# Reading a nanobody's interface with a HesB/YadR/YfhF protein

A cysteine sits on one strand of this binding site, among other strands, a helical stretch and loops. It belongs to our target, a HesB/YadR/YfhF family protein from Bacillaceae, and our binder is a nanobody. Every structure here is predicted, and every verdict on binding is computed from those structures rather than measured.

Target sequence: MMFSITSPVVKLYKDELGLKQGDGLQLFCRYAGSESGLCIGVEKGKPTEEDYVQEIDGIHFYVKPHEVWFVEKMSMDYDDIDEQFTINLPSIA

Starting nanobody: EVQLVESGGGTVQPGGSLRLSCEVSGTTFEIKTMGWDRQAPGKQRELVATITSDGKTNYADSVKGRFAISRDKDKNTVYLEMNNLKPEDTAVYYCDVFIELYRNGLFIRSWGQGTQVTVSS

Predicted complex (target, then binder):
Amino acid sequence: MMFSITSPVVKLYKDELGLKQGDGLQLFCRYAGSESGLCIGVEKGKPTEEDYVQEIDGIHFYVKPHEVWFVEKMSMDYDDIDEQFTINLPSIA
Amino acid sequence: EVQLVESGGGTVQPGGSLRLSCEVSGTTFEIKTMGWDRQAPGKQRELVATITSDGKTNYADSVKGRFAISRDKDKNTVYLEMNNLKPEDTAVYYCDVFIELYRNGLFIRSWGQGTQVTVSS
């Protein structure tokens, strides 16, 4: 698999965006200024045949071909006890 | 669930004015950026204006000096004041938000359903 997103993270996206089973969620790269650098954003959408797709908990996370380098080996996790997100993004570590 | 509701669209004569509003609800997280895009029939969606949480604005060249974006910091509402409207401003106007979850670099972007603006020709 290209990237990993744990179920608690998927639940947060579902809650914030009102996602249903089978919905698509695009991962994209965005420059958020000199302090934050390159960041991951998500947006509802539908993948095309050319996109890389991973289904996680009924959601089709997808990445446009030219952005695969950005998310390769990325991981997202959420510890709901401490309310702590962990994002590992080796492409820009 | 984040919801965006646009209002204020309608039909106006050239040279007229309209004020669009967009109210954002269903989130407790800080909204980093709010903005407006538009899409005319048969054309690609284009950026119109954005405003950051600290009030910095950006405009498309085609609307500079005629449009003004603002936000109500207390109500998660963004406005677009459109003055000196031209037939080429006719489009569906969509608001959008960029929200940082948990202040840790996890962002979502969401769009409203749009409001029609028609400038008679």

Numbering is sequential along each chain and follows no antibody scheme. The nanobody's CDR3 loop makes backbone hydrogen bonds to target Ile40 and Val42, while its N-terminus and CDR1 meet target Glu16. Each variant mutates the best design so far and is compared with it.

## Asparagine 104 to phenylalanine

What does an aromatic ring do at this CDR3 position?

Prediction: the ranking barely moves. Asn104 rests against target Phe85, but the ring finds no lasting partner, and binder Leu106 loses target Met76 and Ile87. These losses carry no evident cost.

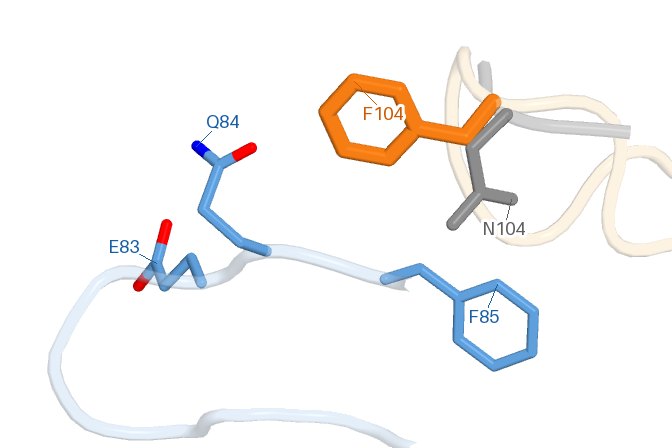
Asparagine 104 to phenylalanine near target Glu83, Gln84 and Phe85, with the old side chain gray, the new one orange and target residues blue. Here and below, any dashes link polar atoms that lie close in one sampled model; the description keeps to bonds found in a majority of the models.

## Phenylalanine 29 to serine

How does CDR1 take a small polar side chain?

Prediction: the effect is neutral. Ser29 gives up the ring's contact with target Glu16, and the nanobody shifts. Its N-terminal hydrogen bonds go, while binder Asp96 gains a salt bridge to target Arg30, perhaps in compensation.

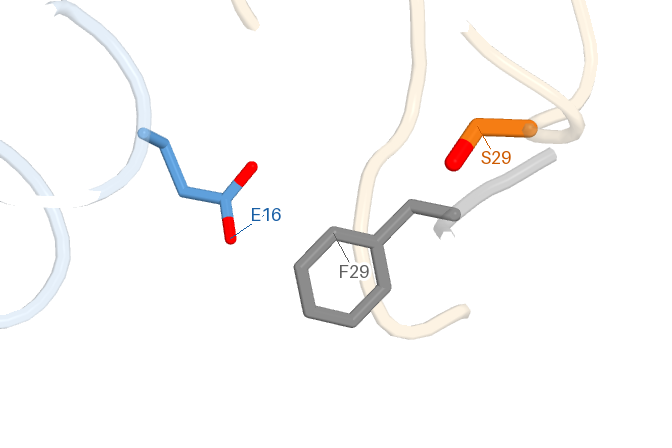
Phenylalanine 29 to serine, with target Glu16.

## Arginine 109 to tyrosine

What if a ring replaces this flexible CDR3 side chain?

Prediction: the variant ranks lower. Arg109 bonds through its backbone to target Val42. With tyrosine, the complex cannot be modelled reliably, so the cause stays uncertain.

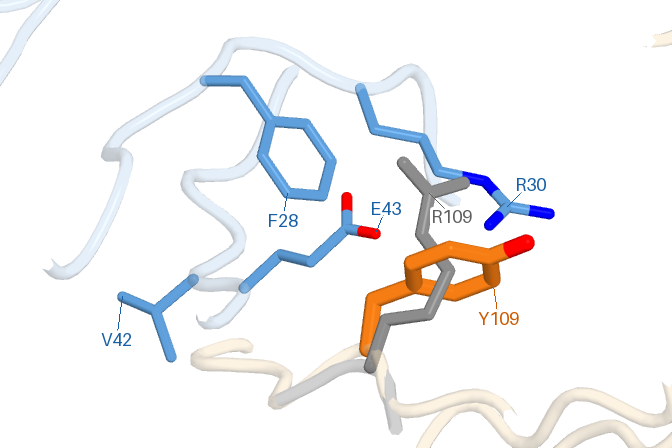
Arginine 109 to tyrosine, with target Phe28, Arg30, Val42 and Glu43.

## Leucine 106 to arginine

How does a positive charge fare here in CDR3?

Prediction: the modelled interaction gets weaker. Leu106 nestles among target Tyr13, Met76, Phe85 and Ile87. The arginine variant has no dependable placement, plausibly because these largely nonpolar neighbours cannot offset burying a charge.

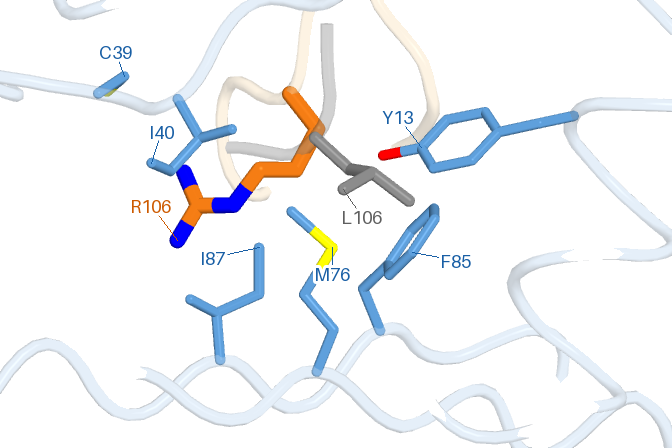
Leucine 106 to arginine, with target Tyr13, Met76, Phe85 and Ile87.

## Threonine 27 to proline

What follows from stiffening CDR1?

Prediction: the ranking holds about level. Thr27 hydrogen-bonds to target Glu16, which proline only grazes. The nanobody shifts, and its Glu1 loses contacts while its Phe98 and Leu106 gain others. The threonine's bond seems dispensable.

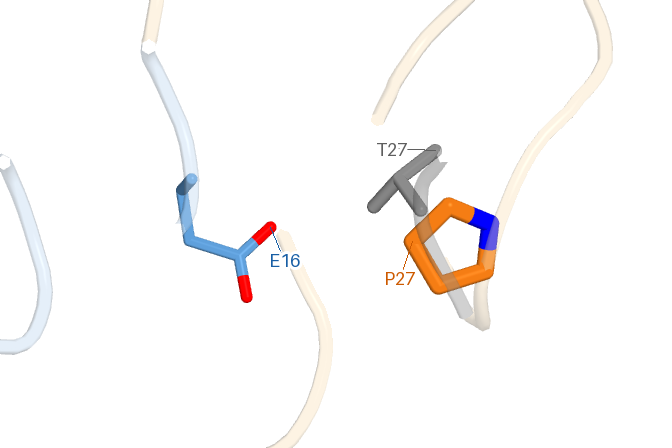
Threonine 27 to proline, with target Glu16.

## Asparagine 104 to tyrosine

What about a ring carrying a hydroxyl?

Prediction: binding is essentially unchanged in the model. Like phenylalanine, tyrosine loses the contact with target Phe85 and finds no stable replacement.

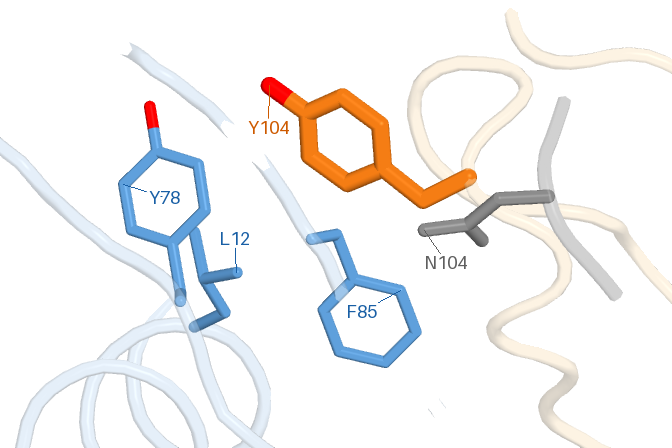
Asparagine 104 to tyrosine, with target Leu12, Tyr78 and Phe85.

## Leucine 106 to lysine

How does a slimmer cation compare with leucine?

Prediction: this variant ranks far lower. Again, no trustworthy arrangement emerges. The hydrophobic patch around target Met76, Phe85 and Ile87 probably suits an ammonium group poorly. We still hold the starting design.

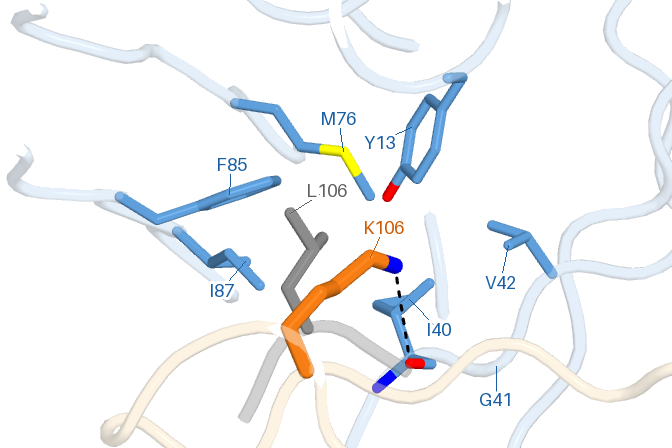
Leucine 106 to lysine, with target Tyr13, Met76, Phe85 and Ile87.

## Leucine 106 to valine

What happens with one carbon fewer?

Prediction: the mutation is expected to boost binding greatly, and it is carried forward. Val106 keeps target Met76, Phe85 and Ile87 but lets go of Tyr13. Binder Phe107 gains target Arg30, while binder Tyr102 loses target Leu12. Valine stays nonpolar and favors extended backbones, which may seat the loop better against the target strand.

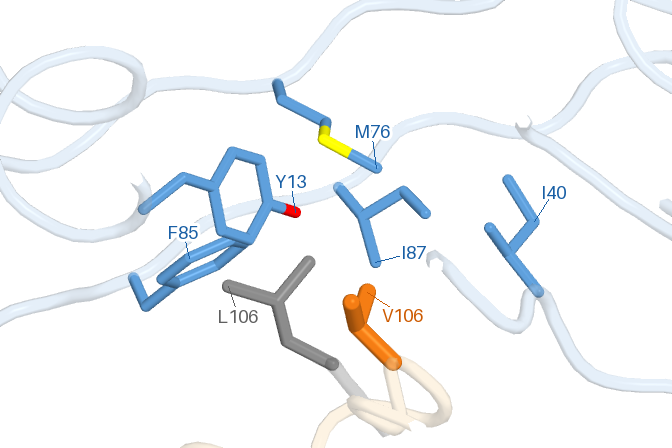
Leucine 106 to valine, with target Tyr13, Ile40, Met76, Phe85 and Ile87.

## Phenylalanine 29 to alanine, tyrosine 102 to methionine, asparagine 104 to aspartate

How do one CDR1 and two CDR3 mutations combine?

Prediction: the effect is strongly negative. Ala29 scarcely reaches target Glu16. Met102 still touches target Tyr78 and Phe85 but lacks the hydrogen bond that Tyr102 now makes to Tyr78. Asp104 loses Phe85, including asparagine's bond to its backbone. Any of these could contribute.

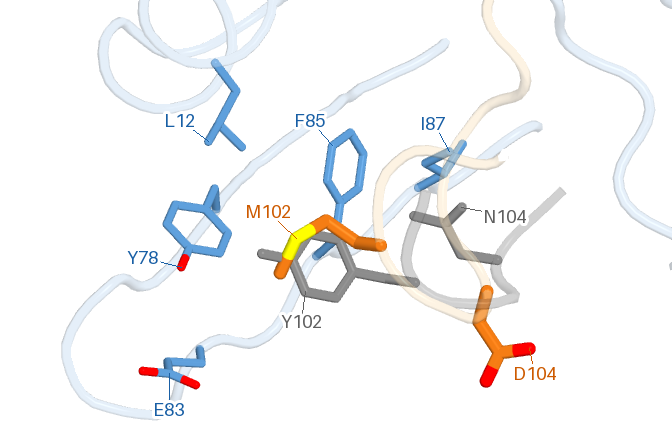
Tyrosine 102 to methionine and asparagine 104 to aspartate, with target Tyr78, Glu83 and Phe85.

## Asparagine 104 to threonine

What does a short, branched side chain do here?

Prediction: the modelled interaction gets stronger, so Thr104 joins Val106. Threonine stays against target Phe85 but drops the hydrogen bond to its backbone. A compact fit may help, though the contacts alone do not explain the gain.

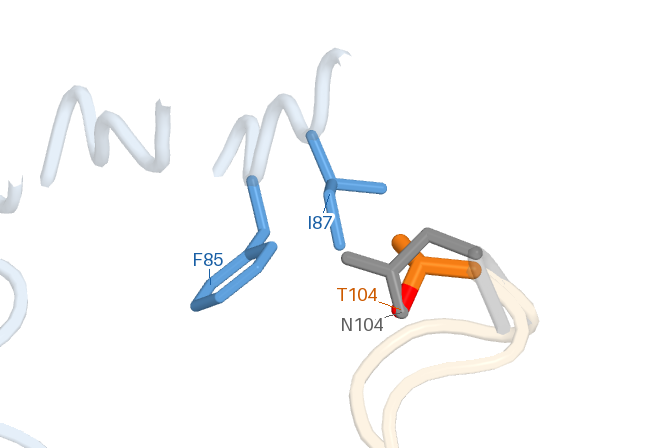
Asparagine 104 to threonine, with target Phe85 and Ile87.

## Phenylalanine 107 to leucine

Are aromatic and aliphatic side chains interchangeable at this CDR3 position?

Prediction: leucine is expected to diminish binding sharply. It keeps phenylalanine's contacts with target Arg30 and Cys39 and the backbone bonds to Ile40 and Val42. Elsewhere, hydrogen bonds from binder Thr33 to target Arg30 and binder Gly105 to target Ile40 disappear. The flat ring may brace this whole region.

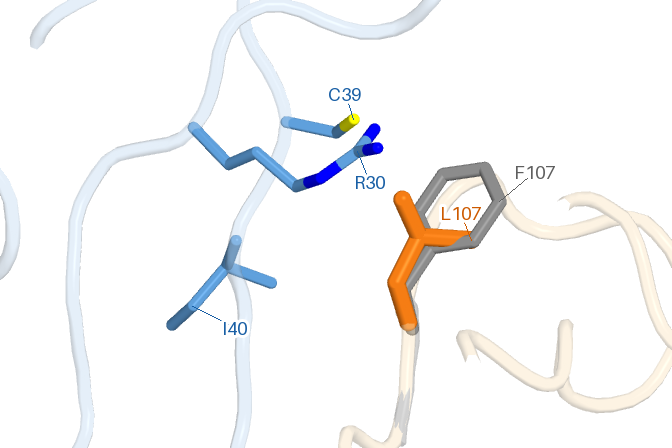
Phenylalanine 107 to leucine, with target Arg30, Cys39 and Ile40.

## Leucine 101 to aspartate

How does CDR3 respond to a negative charge here?

Prediction: the design drops far down the ranking. Leu101 lies against target Leu12, Tyr13 and Phe85, whereas the aspartate variant yields no credible complex. Stripping water from a carboxylate in such greasy surroundings is probably costly.

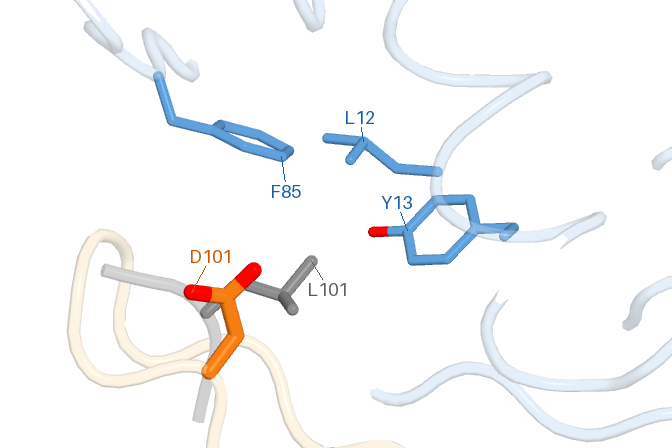
Leucine 101 to aspartate, with target Leu12, Tyr13 and Phe85.

## Phenylalanine 29 to methionine, threonine 104 to asparagine, glycine 105 to valine

What comes of changing CDR1 alongside two CDR3 neighbours?

Prediction: the modelled interaction weakens. Met29 keeps target Glu16, and Val105 keeps the backbone bond to target Ile40 while adding Ile87. Asn104 leaves target Phe85, and binder Thr33 and Tyr102 lose their hydrogen bonds. Undoing the threonine may contribute, but the three effects cannot be separated.

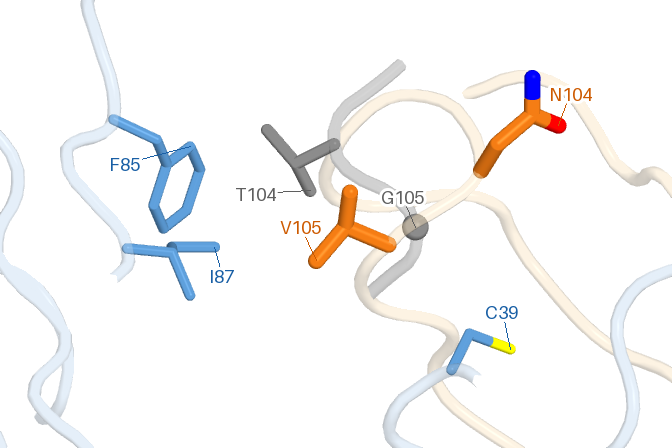
Glycine 105 to valine and threonine 104 to asparagine, with target Cys39, Phe85 and Ile87.

## Arginine 109 to phenylalanine

What does a purely nonpolar ring do here?

Prediction: it ranks much lower. Phe109 preserves arginine's current contacts with target Phe28, Val42 and Glu43, yet binder Thr33 and Phe107 both lose target Arg30. Together with tyrosine, this suggests that a six-membered ring fits poorly.

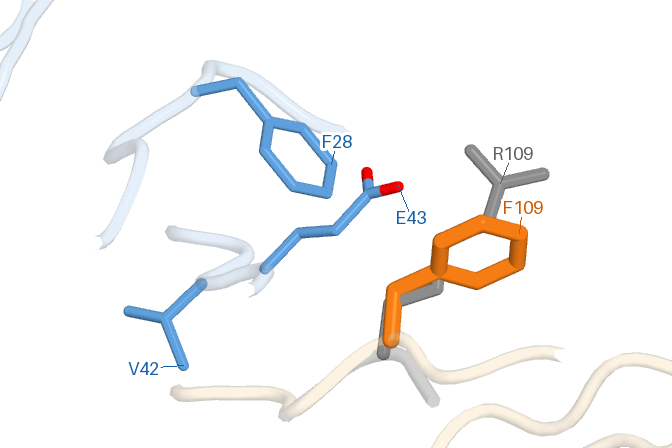
Arginine 109 to phenylalanine, with target Phe28, Val42 and Glu43.

## Threonine 57 to isoleucine, isoleucine 99 to leucine, arginine 109 to histidine

What is the sum of one CDR2 and two CDR3 mutations?

Prediction: the effect is positive, and all three are kept. Position 57 has no persistent target contact before or after. Leu99 newly reaches target Glu16. His109 gives up target Phe28, retains the Val42 backbone bond and hydrogen-bonds to Glu43, an acid suited to its small polar ring. No single mutation can claim the gain.

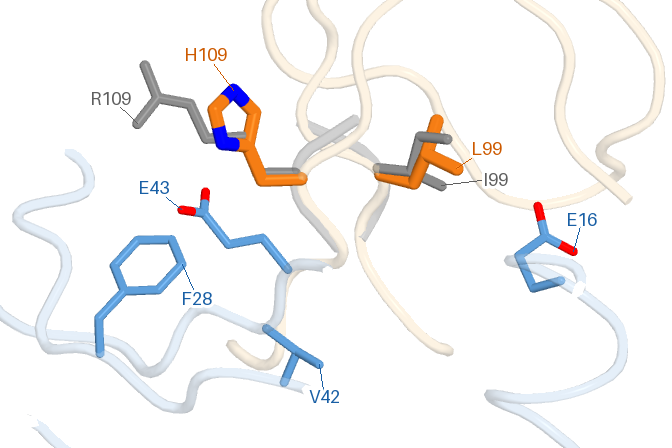
Arginine 109 to histidine and isoleucine 99 to leucine, with target Glu16, Phe28, Val42 and Glu43.

## Threonine 33 to histidine, leucine 101 to valine, tyrosine 102 to asparagine

What about a ring in CDR1 with two shorter CDR3 side chains?

Prediction: the combination is expected to diminish binding. His33 loses the hydrogen bond to target Arg30. Val101 keeps target Phe85 but misses Leu12 and Tyr13. Asn102 only brushes target Tyr78, Glu83 and Phe85, without tyrosine's hydrogen bond. All three lose contacts, so the cause may be shared.

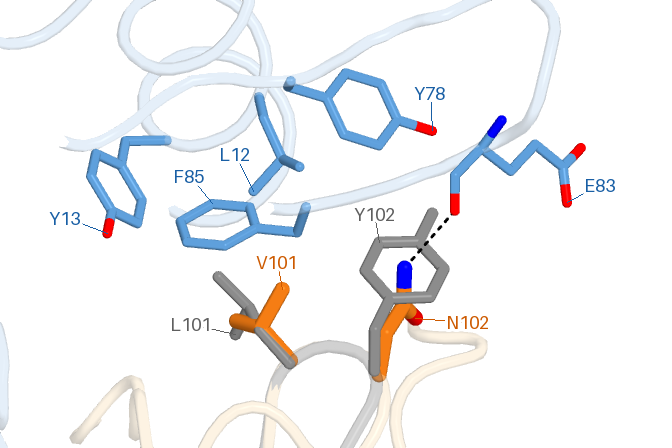
Tyrosine 102 to asparagine and leucine 101 to valine, with target Leu12, Tyr13, Tyr78, Glu83 and Phe85.

## Threonine 104 to tryptophan

How does the largest side chain fare here?

Prediction: the modelled interaction gets much weaker. Trp104 loses target Phe85, and so does binder Val106. Smaller rings were neutral in the starting design, so tryptophan's extra bulk, or the since-altered loop, may account for the difference.

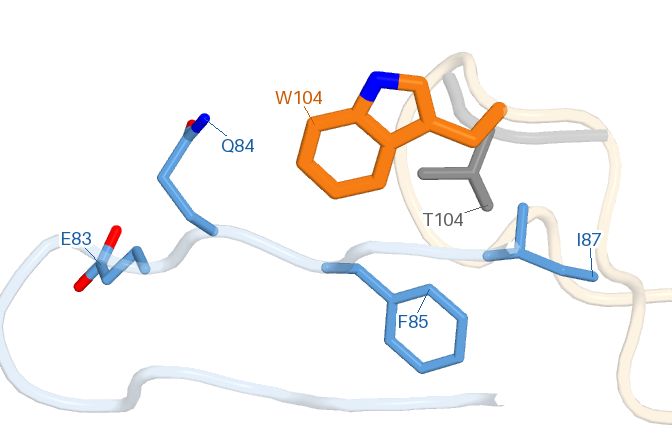
Threonine 104 to tryptophan, with target Glu83, Phe85 and Ile87.

## What this target wants from a binder

The best design carries Ile57, Leu99, Thr104, Val106 and His109. It ranks far higher than the start, with a confidently predicted interface.

Final nanobody: EVQLVESGGGTVQPGGSLRLSCEVSGTTFEIKTMGWDRQAPGKQRELVATITSDGKINYADSVKGRFAISRDKDKNTVYLEMNNLKPEDTAVYYCDVFLELYRTGVFIHSWGQGTQVTVSS

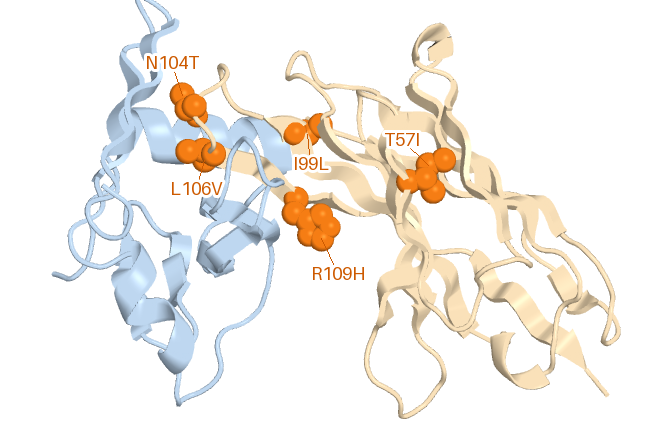
The final complex, with the target pale blue, the binder pale orange and side chains that differ from the start as orange spheres.

The predictions favor a CDR3 whose positions 105, 107 and 109 make backbone bonds to target Ile40 and Val42. Around them, they favor valine at binder 106 against target Met76, Phe85 and Ile87, leucine at 101 against target Leu12, Tyr13 and Phe85, phenylalanine at 107 beside target Arg30 and Cys39, and compact threonine at 104. Binder Tyr102 bonding to target Tyr78, and binder His109 to target Glu43, also look suitable, though neither was tested alone. CDR1 positions 27 and 29 appear more forgiving.

The predictions disfavor positive charge at binder 106, aspartate at 101, leucine at 107, tryptophan at 104, and phenylalanine or tyrosine at 109.